Client: The target is a metallophosphoesterase from Muribaculaceae: MSITSAAGAADTTTQPPREVRLKIVETSDVHGNFFPYNFITRTPWNGSMARVATFVDSLRSSDGPESVILLDNGDILQGQPTVYYYNFVDTASRHIASEIYDYMSYDAATIGNHDVETGHKVYDRWIEATDVPIMGANVIDTATGLPYRTPNTKIER

The starting binder is: SSAEVRFMRFVLRRMGIDVDDDDTDLLALVIQQYMSFEGMSDEEVRAARADVRRFLRRYRARR

In silico complex, binder last:
């Protein structure tokens, strides 16, 4: 919080504090459910990322993009064949989960237990394939002895 | 919705499926086929699921 003091004499404006309205949308436990179809049970799926895309687009259109914060709470890498393929078969391409973060303009994400379970080579590629900050408070870099990812990040609006 | 269609087109293209702009109706039909098993016979549902399994095998075989 800014401090007003004798140095505050440099600010001659009397503008009131700016009010900002934010809507926070959080996805969690996606498990590779990108399509409205569960490939394991072979049934339709209502909670897919495709539905999230519609919802977020609606909010961004009505309230403006800067009024929406989109977060993923992790557990995206384990579950559906959509992610299994990029985890273990096509290890050269950018991970699809990372590309989806970029496509949907996610603001931040975190590493869940099921992401860690995919192994270092998988989740390292996922993290490195996007500029979206992916936090991991429980992940320690054995080379440095420090958290592999920052435990927090700042989102400025 | 168009955002849902655009998202699914993005993912399909990333998976190596070429989706032309002219395929908007085809994409919607593919999505409708997999989202709506209501009104389909058991044979039609089984066939649709087999198509999805073939899609996944073809997708995996590219690597």
């Amino acid at each position: 919080m800014s401090i007003t003091s004798a140095a505050g004499a440099a600010d001659t404006t009397t503008q009131p504090p700016r009010e900002v309205r934010l809507k926070i949308v959080e996805t969690s436990d996606v498990h590779g459910n990108f399509f409205p179809y569960n490939f394991i049970t072979r049934t339709p799926w209502n909670g897919s990322m495709a539905r999230v895309a519609t919802f977020v687009d609606s909010l961004r259109s009505s309230d403006g993009p800067e009024s929406v914060i989109l977060l993923d709470n992790g557990d995206i890498l384990q579950g559906q064949p959509t992610v299994y393929y990029y985890n273990f078969v096509d290890t050269a391409s950018r991970h699809i989960a990372s590309e989806i973060y970029d496509y949907m303009s996610y603001d931040a994400a975190t590493i869940g237990n099921h992401d860690v379970e995919t192994g270092h080579k998988v989740y390292d590629r996922w993290i490195e394939a996007t500029d979206v900050p992916i936090m991991g408070a429980n992940v320690i870099d054995t080379a440095t002895g420090l958290p592999y990812r920052t435990p927090n990040t700042k989102i400025e609006r | 919705s168009s955002a849902e269609v655009r998202f699914m087109r993005f993912v399909l293209r990333r998976m190596g499926i070429d989706v032309d702009d002219d395929d908007t109706d085809l994409l919607a039909l593919v999505i409708q086929q997999y989202m709506s098993f209501e009104g389909m016979s058991d044979e039609e549902v089984r066939a649709a699921r087999a198509d999805v399994r073939r899609f996944l095998r073809r997708y995996r075989a590219r690597r």

Consultant: All structures and binding changes here are computed predictions, not measurements.

Client: Binder S1, at the N-terminus, hydrogen-bonds to target T54, and L56 in helix 3 touches target P81. Hypothetically, would S1P with L56V make binding worse or better?

Consultant: Neither, by prediction, so the starting design remains the incumbent, our best so far. Both contacts vanish, the pose shifts, and binder R14 loses its salt bridge to target E99. Neither swapped residue seems essential.

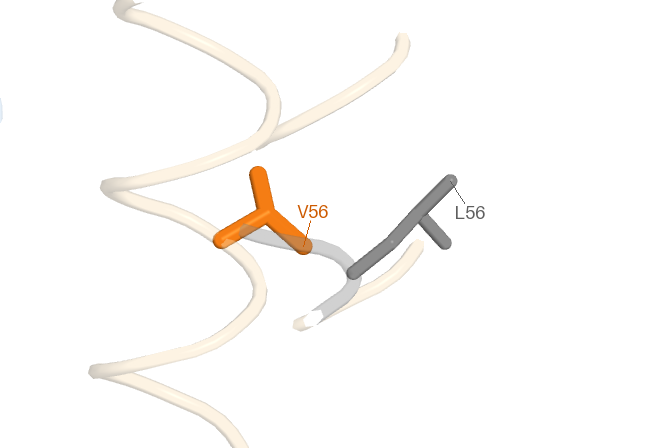
L56V, with the old binder overlaid on the new pose: old side chain gray, new orange, and target residues blue, though none is near enough here. These views use one predicted model apiece and draw its polar contacts as dashes; only those that persist from model to model count as bonds in the text.

Client: In helix 1, F7 nestles among target F34, M49, A50, A53, I100, Y103 and M104, while M8 touches target F35, P36 and A50. R49 in helix 3 has no steady contact. Say whether F7P, M8S and R49H raise binding.

Consultant: They don't; predicted binding drops sharply. No reliable pose emerges. Proline probably disrupts the helix while emptying a hydrophobic pocket.

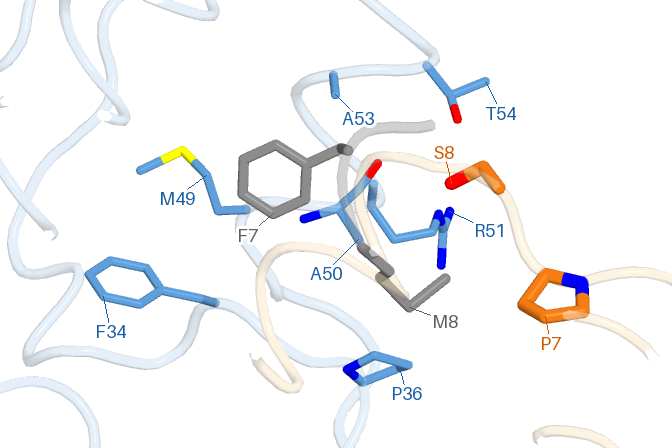
F7P and M8S on the earlier pose, near target F34, P36, M49 and A50.

Client: In helix 1, E4 contacts target A50 and T54, and R14 contacts target Y86, I96 and E99. Terminal R63 has no steady partner. Should the E4V, R14T, R63K variant keep, gain or lose binding?

Consultant: It is expected to lose heavily. Its placement is uncertain, so contacts cannot explain why.

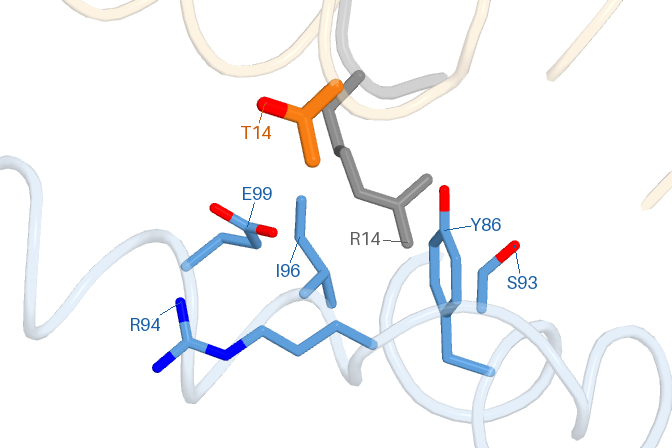
R14T beside target Y86, I96 and E99.

Client: Binder M8 touches target F35, P36 and A50; Y34 in helix 2 makes no lasting contact. Is the binder improved by M8V with Y34H?

Consultant: It appears so, with a large predicted gain, and this becomes the incumbent. V8 retains target F35 and P36, H34 grazes target G79 and P81, and the pose shifts. Compact valine may let helix 1 settle better, though neither swap is isolated.

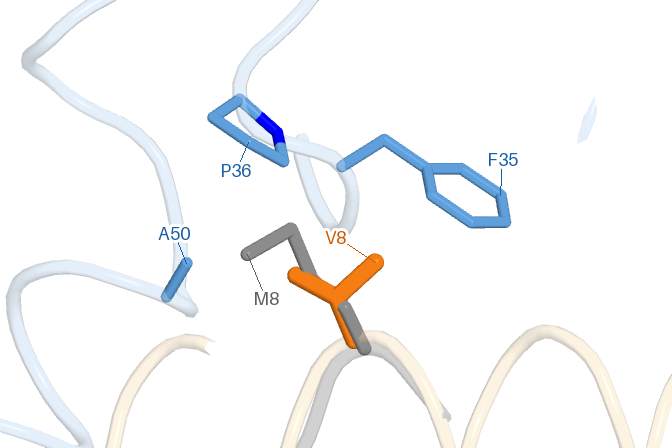
M8V beside target F35, P36 and A50.

Client: I'm thinking about F7H, R14Y and L26I. F7 fills its pocket, R14 pairs with target E99, and L26 in helix 2 has no steady contact. Worth it?

Consultant: Probably not; binding is predicted to fall steeply. H7 hydrogen-bonds to the target F34 backbone but loses target I100, Y103 and M104. Y14 trades the salt bridge for packing on target Y86, I96 and E99 and a hydrogen bond to its R94 backbone. These may not repay a poorly filled pocket.

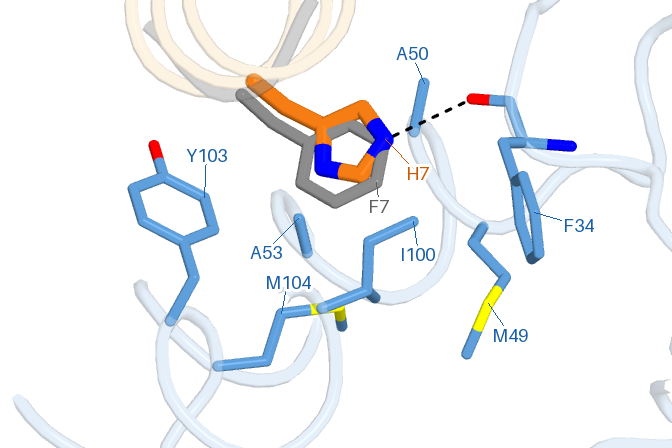
F7H among target F34, M49, I100, Y103 and M104.

Client: In helix 1, E4 touches target A50 and R6 forms a salt bridge with target D57. Would E4W with R6N make binding worse or better?

Consultant: Much worse, by prediction. There is no dependable pose; tryptophan's bulk and the lost charge pair are possible causes.

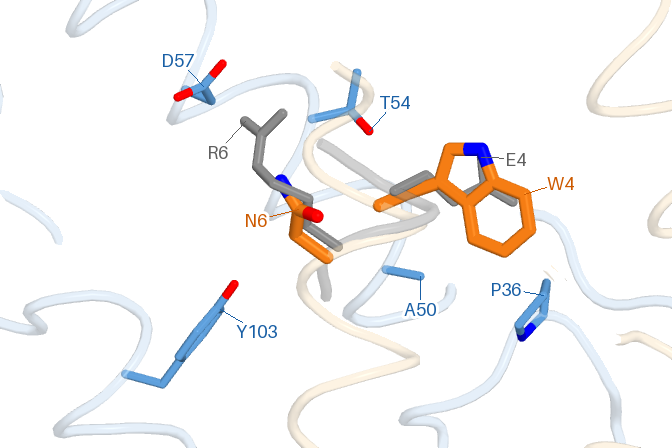
E4W and R6N near target A50, T54 and D57.

Client: Loop residue I17 brushes target F35, H34 grazes target G79 and P81, and E38 in helix 2 lacks a steady partner. Do I17K, H34Y and E38H raise binding?

Consultant: They don't; predicted binding is about flat, and the incumbent stays. Y34 rests against target I40, P81 and Y84. Binder D18 hydrogen-bonds to target Y86 but nears the target's like-charged D90, so effects may cancel. Tolerating tyrosine's return hints that M8V matters more in the earlier gain.

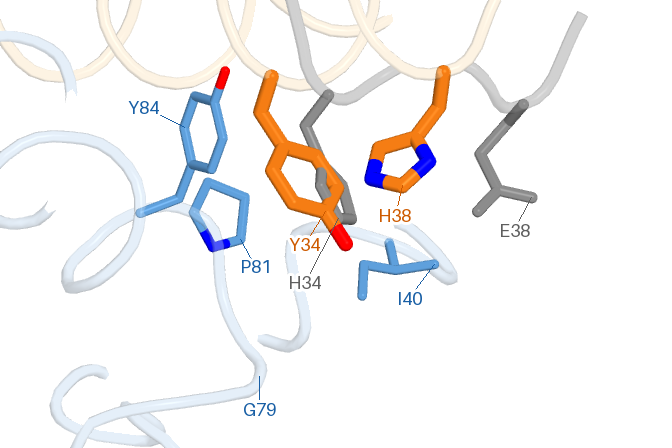
H34Y and E38H near target I40, P81 and Y84.

Client: V11 in helix 1 touches target F35, I96 and I100; M35 in helix 2, target F39 and R42; Y59 in helix 3, target P36. Should V11Q, M35D and Y59M keep, gain or lose binding?

Consultant: A large loss is expected. The binder finds no convincing placement, plausibly because two hydrophobic contact residues turn polar and become costly to bury.

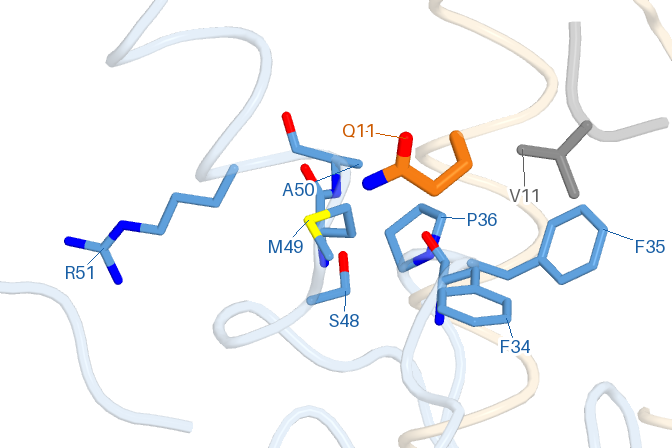
V11Q on the earlier pose, near target F34, F35 and P36.

Client: Binder V8 touches target F35 and P36, H34 skims target G79 and P81, and M35 meets target F39 and R42. Do V8A, H34Y and M35L improve things?

Consultant: It appears not; modelled binding worsens greatly. No trustworthy pose results. Alanine may be too small, or branched leucine may fit worse than flexible methionine.

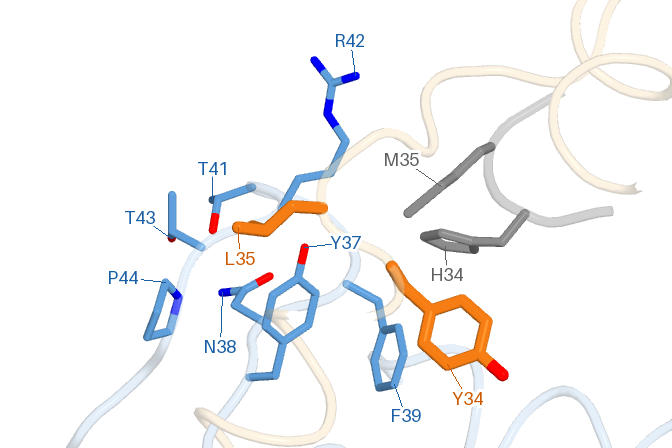
H34Y and M35L on the earlier pose, near target Y37, F39 and R42.

Client: In helix 2, Q33, F37 and E38 make no steady target contact. Are Q33L, F37A and E38M worth it?

Consultant: Probably, yes. A large gain is predicted, making this the incumbent. L33 lies against target Y85 and V89, A37 meets target Y84, and M38 brushes target I40. Binder L27 and H34 also gain target F39 and Q80, respectively. Helix 2 seems to form a closer hydrophobic face, though no single swap can take the credit.

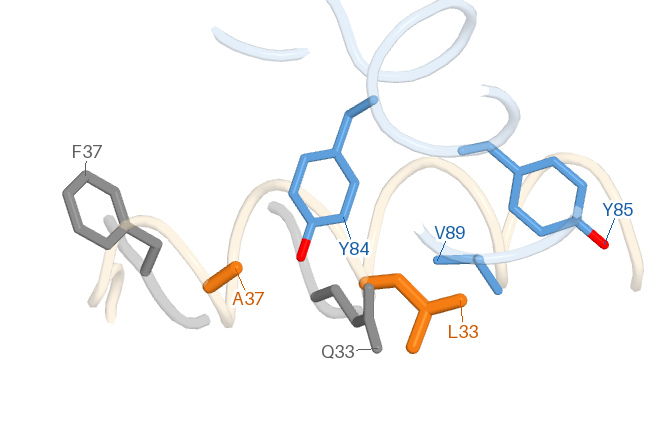
Q33L and F37A beside target Y84, Y85 and V89.

Client: On that helix, L27 touches target F39, and V30 touches target P81 and Y85. Would L27Y with V30I be worse or better?

Consultant: Far worse in predicted binding. Y27 adds target F35 and T82, and I30 keeps valine's partners, but binder L33 loses target Y85 and A37 loses target Y84. The extra bulk may prop the helix away.

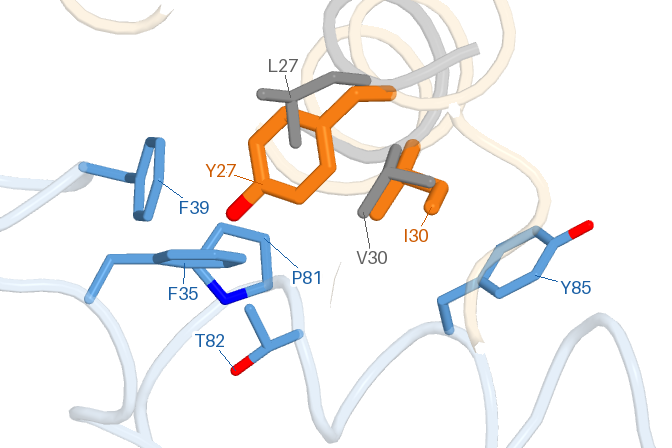
L27Y and V30I near target F35, F39, P81 and Y85.

Client: L12 in helix 1 touches target F35; L33, target Y85 and V89; F55 in helix 3, target F35, Y37 and F39. Say whether L12F, L33Q and F55L raise binding.

Consultant: They don't; they lower computed binding greatly. F12 keeps its partner, but Q33 loses target Y85 and L55 loses target Y37. Poorer coverage of these aromatic rings is a likely cause.

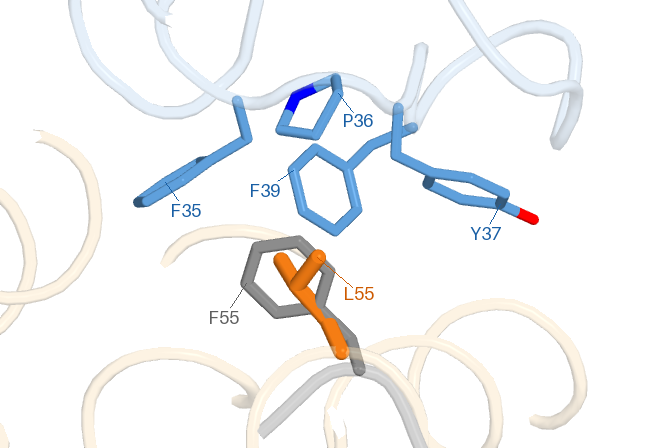
F55L beside target F35, Y37 and F39.

Client: F10 in helix 1 touches target E99 and Y103. D51 in helix 3 hydrogen-bonds to target Y37, touches target F39 and salt-bridges target R42. Should F10I with D51W keep, gain or lose binding?

Consultant: It is predicted to lose a great deal. The pose shifts, I10 keeps only target Y103, and W51 meets target Q78 instead. Losing aspartate's polar links may unseat the binder.

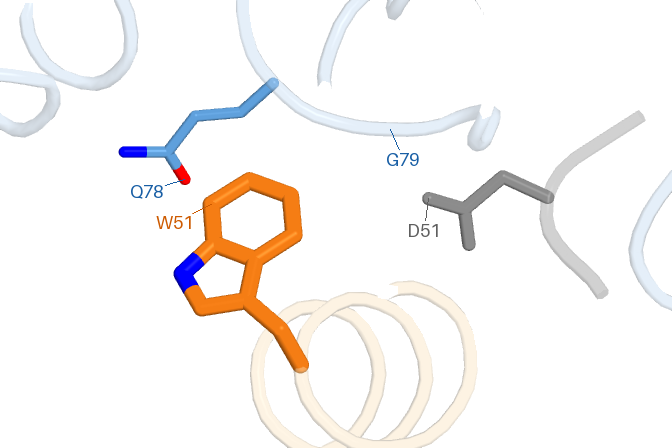
D51W near target Q78 and G79, with the old binder overlaid on the new pose.

Client: H34 touches target Q80, P81 and Y84. In helix 3, A47 makes a backbone hydrogen bond to target R42, and D51 engages target Y37, F39 and R42. Is the binder improved by H34F, A47V and D51N?

Consultant: It appears not; predicted binding is far weaker. F34 exchanges target Q80 for I40, V47 loses contact, and N51 only grazes target Y37. Releasing target R42 probably hurts, as neutral asparagine cannot form the salt bridge.

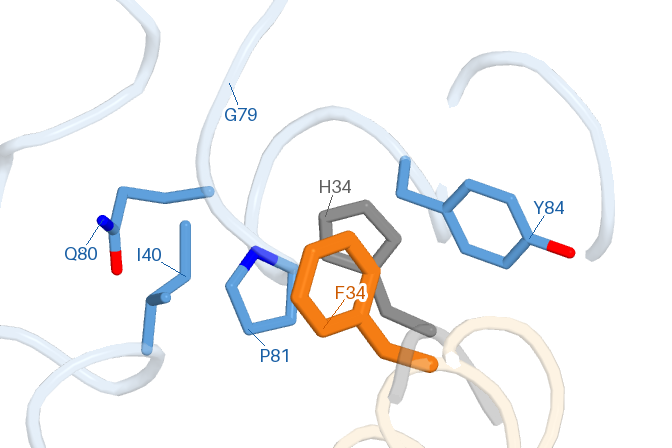
H34F near target I40, Q80, P81 and Y84.

Client: H34 has those same partners, and A37 touches target Y84. Is H34Y with A37L worth it?

Consultant: Probably not; a steep fall is predicted. Y34 touches target I40 and P81 but loses Q80 and Y84, while L37 retains target Y84. Since tyrosine is tolerated in an earlier variant, leucine or the combined bulk may crowd this face.

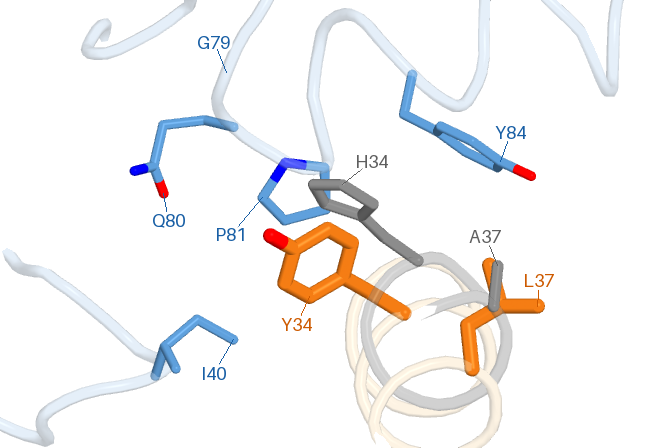
H34Y and A37L near target I40, Q80, P81 and Y84.

Client: F7 occupies its hydrophobic pocket, and V52 in helix 3 touches target F39. Would F7E with V52M make binding worse or better?

Consultant: Much worse, as modelled. No pose is reliable, but burying glutamate's charge in that pocket is the likeliest problem.

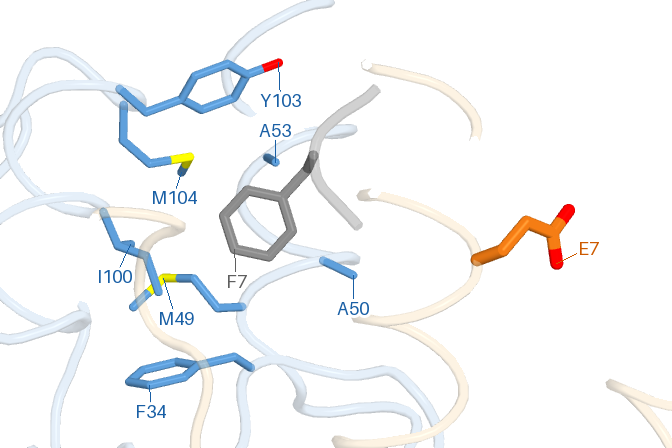
F7E on the earlier pose, among target F34, M49, I100 and Y103.

Client: L33 touches target Y85 and V89, and F55 spans target F35, Y37 and F39. Do L33F and F55M raise binding?

Consultant: They don't; predicted binding falls sharply. F33 keeps both partners, whereas M55 holds only target Y37. As with F55L, losing the broad aromatic ring may be responsible.

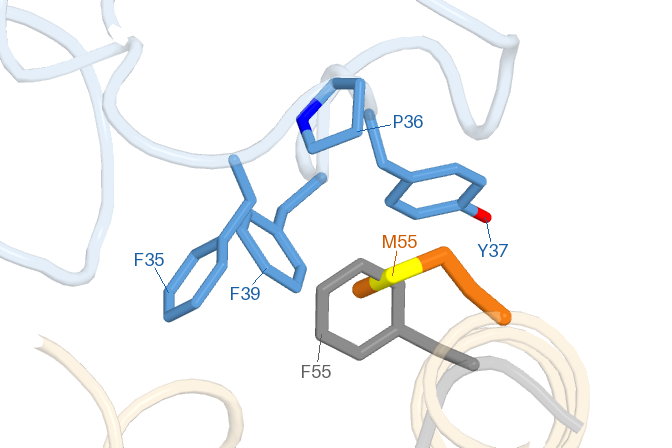
F55M beside target F35, Y37 and F39.

Client: Which design is best overall?

Consultant: The incumbent carrying M8V, Q33L, Y34H, F37A and E38M, predicted to bind far better than the start: SSAEVRFVRFVLRRMGIDVDDDDTDLLALVIQLHMSAMGMSDEEVRAARADVRRFLRRYRARR

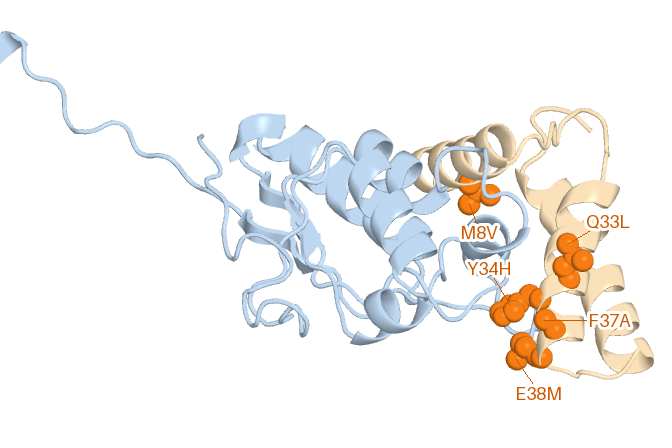
The final complex, with the target pale blue, the binder pale orange and changed side chains as orange spheres.

Client: What does this target want from a binder?

Consultant: The predictions favor hydrophobic contact from all three helices, though grouped swaps make each preference an inference. On helix 1, they favor aromatic F7 in the pocket around target M49 and I100, with V8, V11 and L12 against target F35, flanked by positive R6 and R14 pairing with target D57 and E99.

On helix 2, they favor modest sizes: L27 and V30, nonpolar L33 against target Y85 and V89, and H34 and small A37 against target Y84. On helix 3, they favor aromatic F55 across target F35, Y37 and F39, with small A47 and acidic D51 holding target R42.

They disfavor proline or polar residues at binder position 7, polar replacements at other hydrophobic contacts, extra bulk on helix 2's contact face, and losing D51's charge or F55's ring.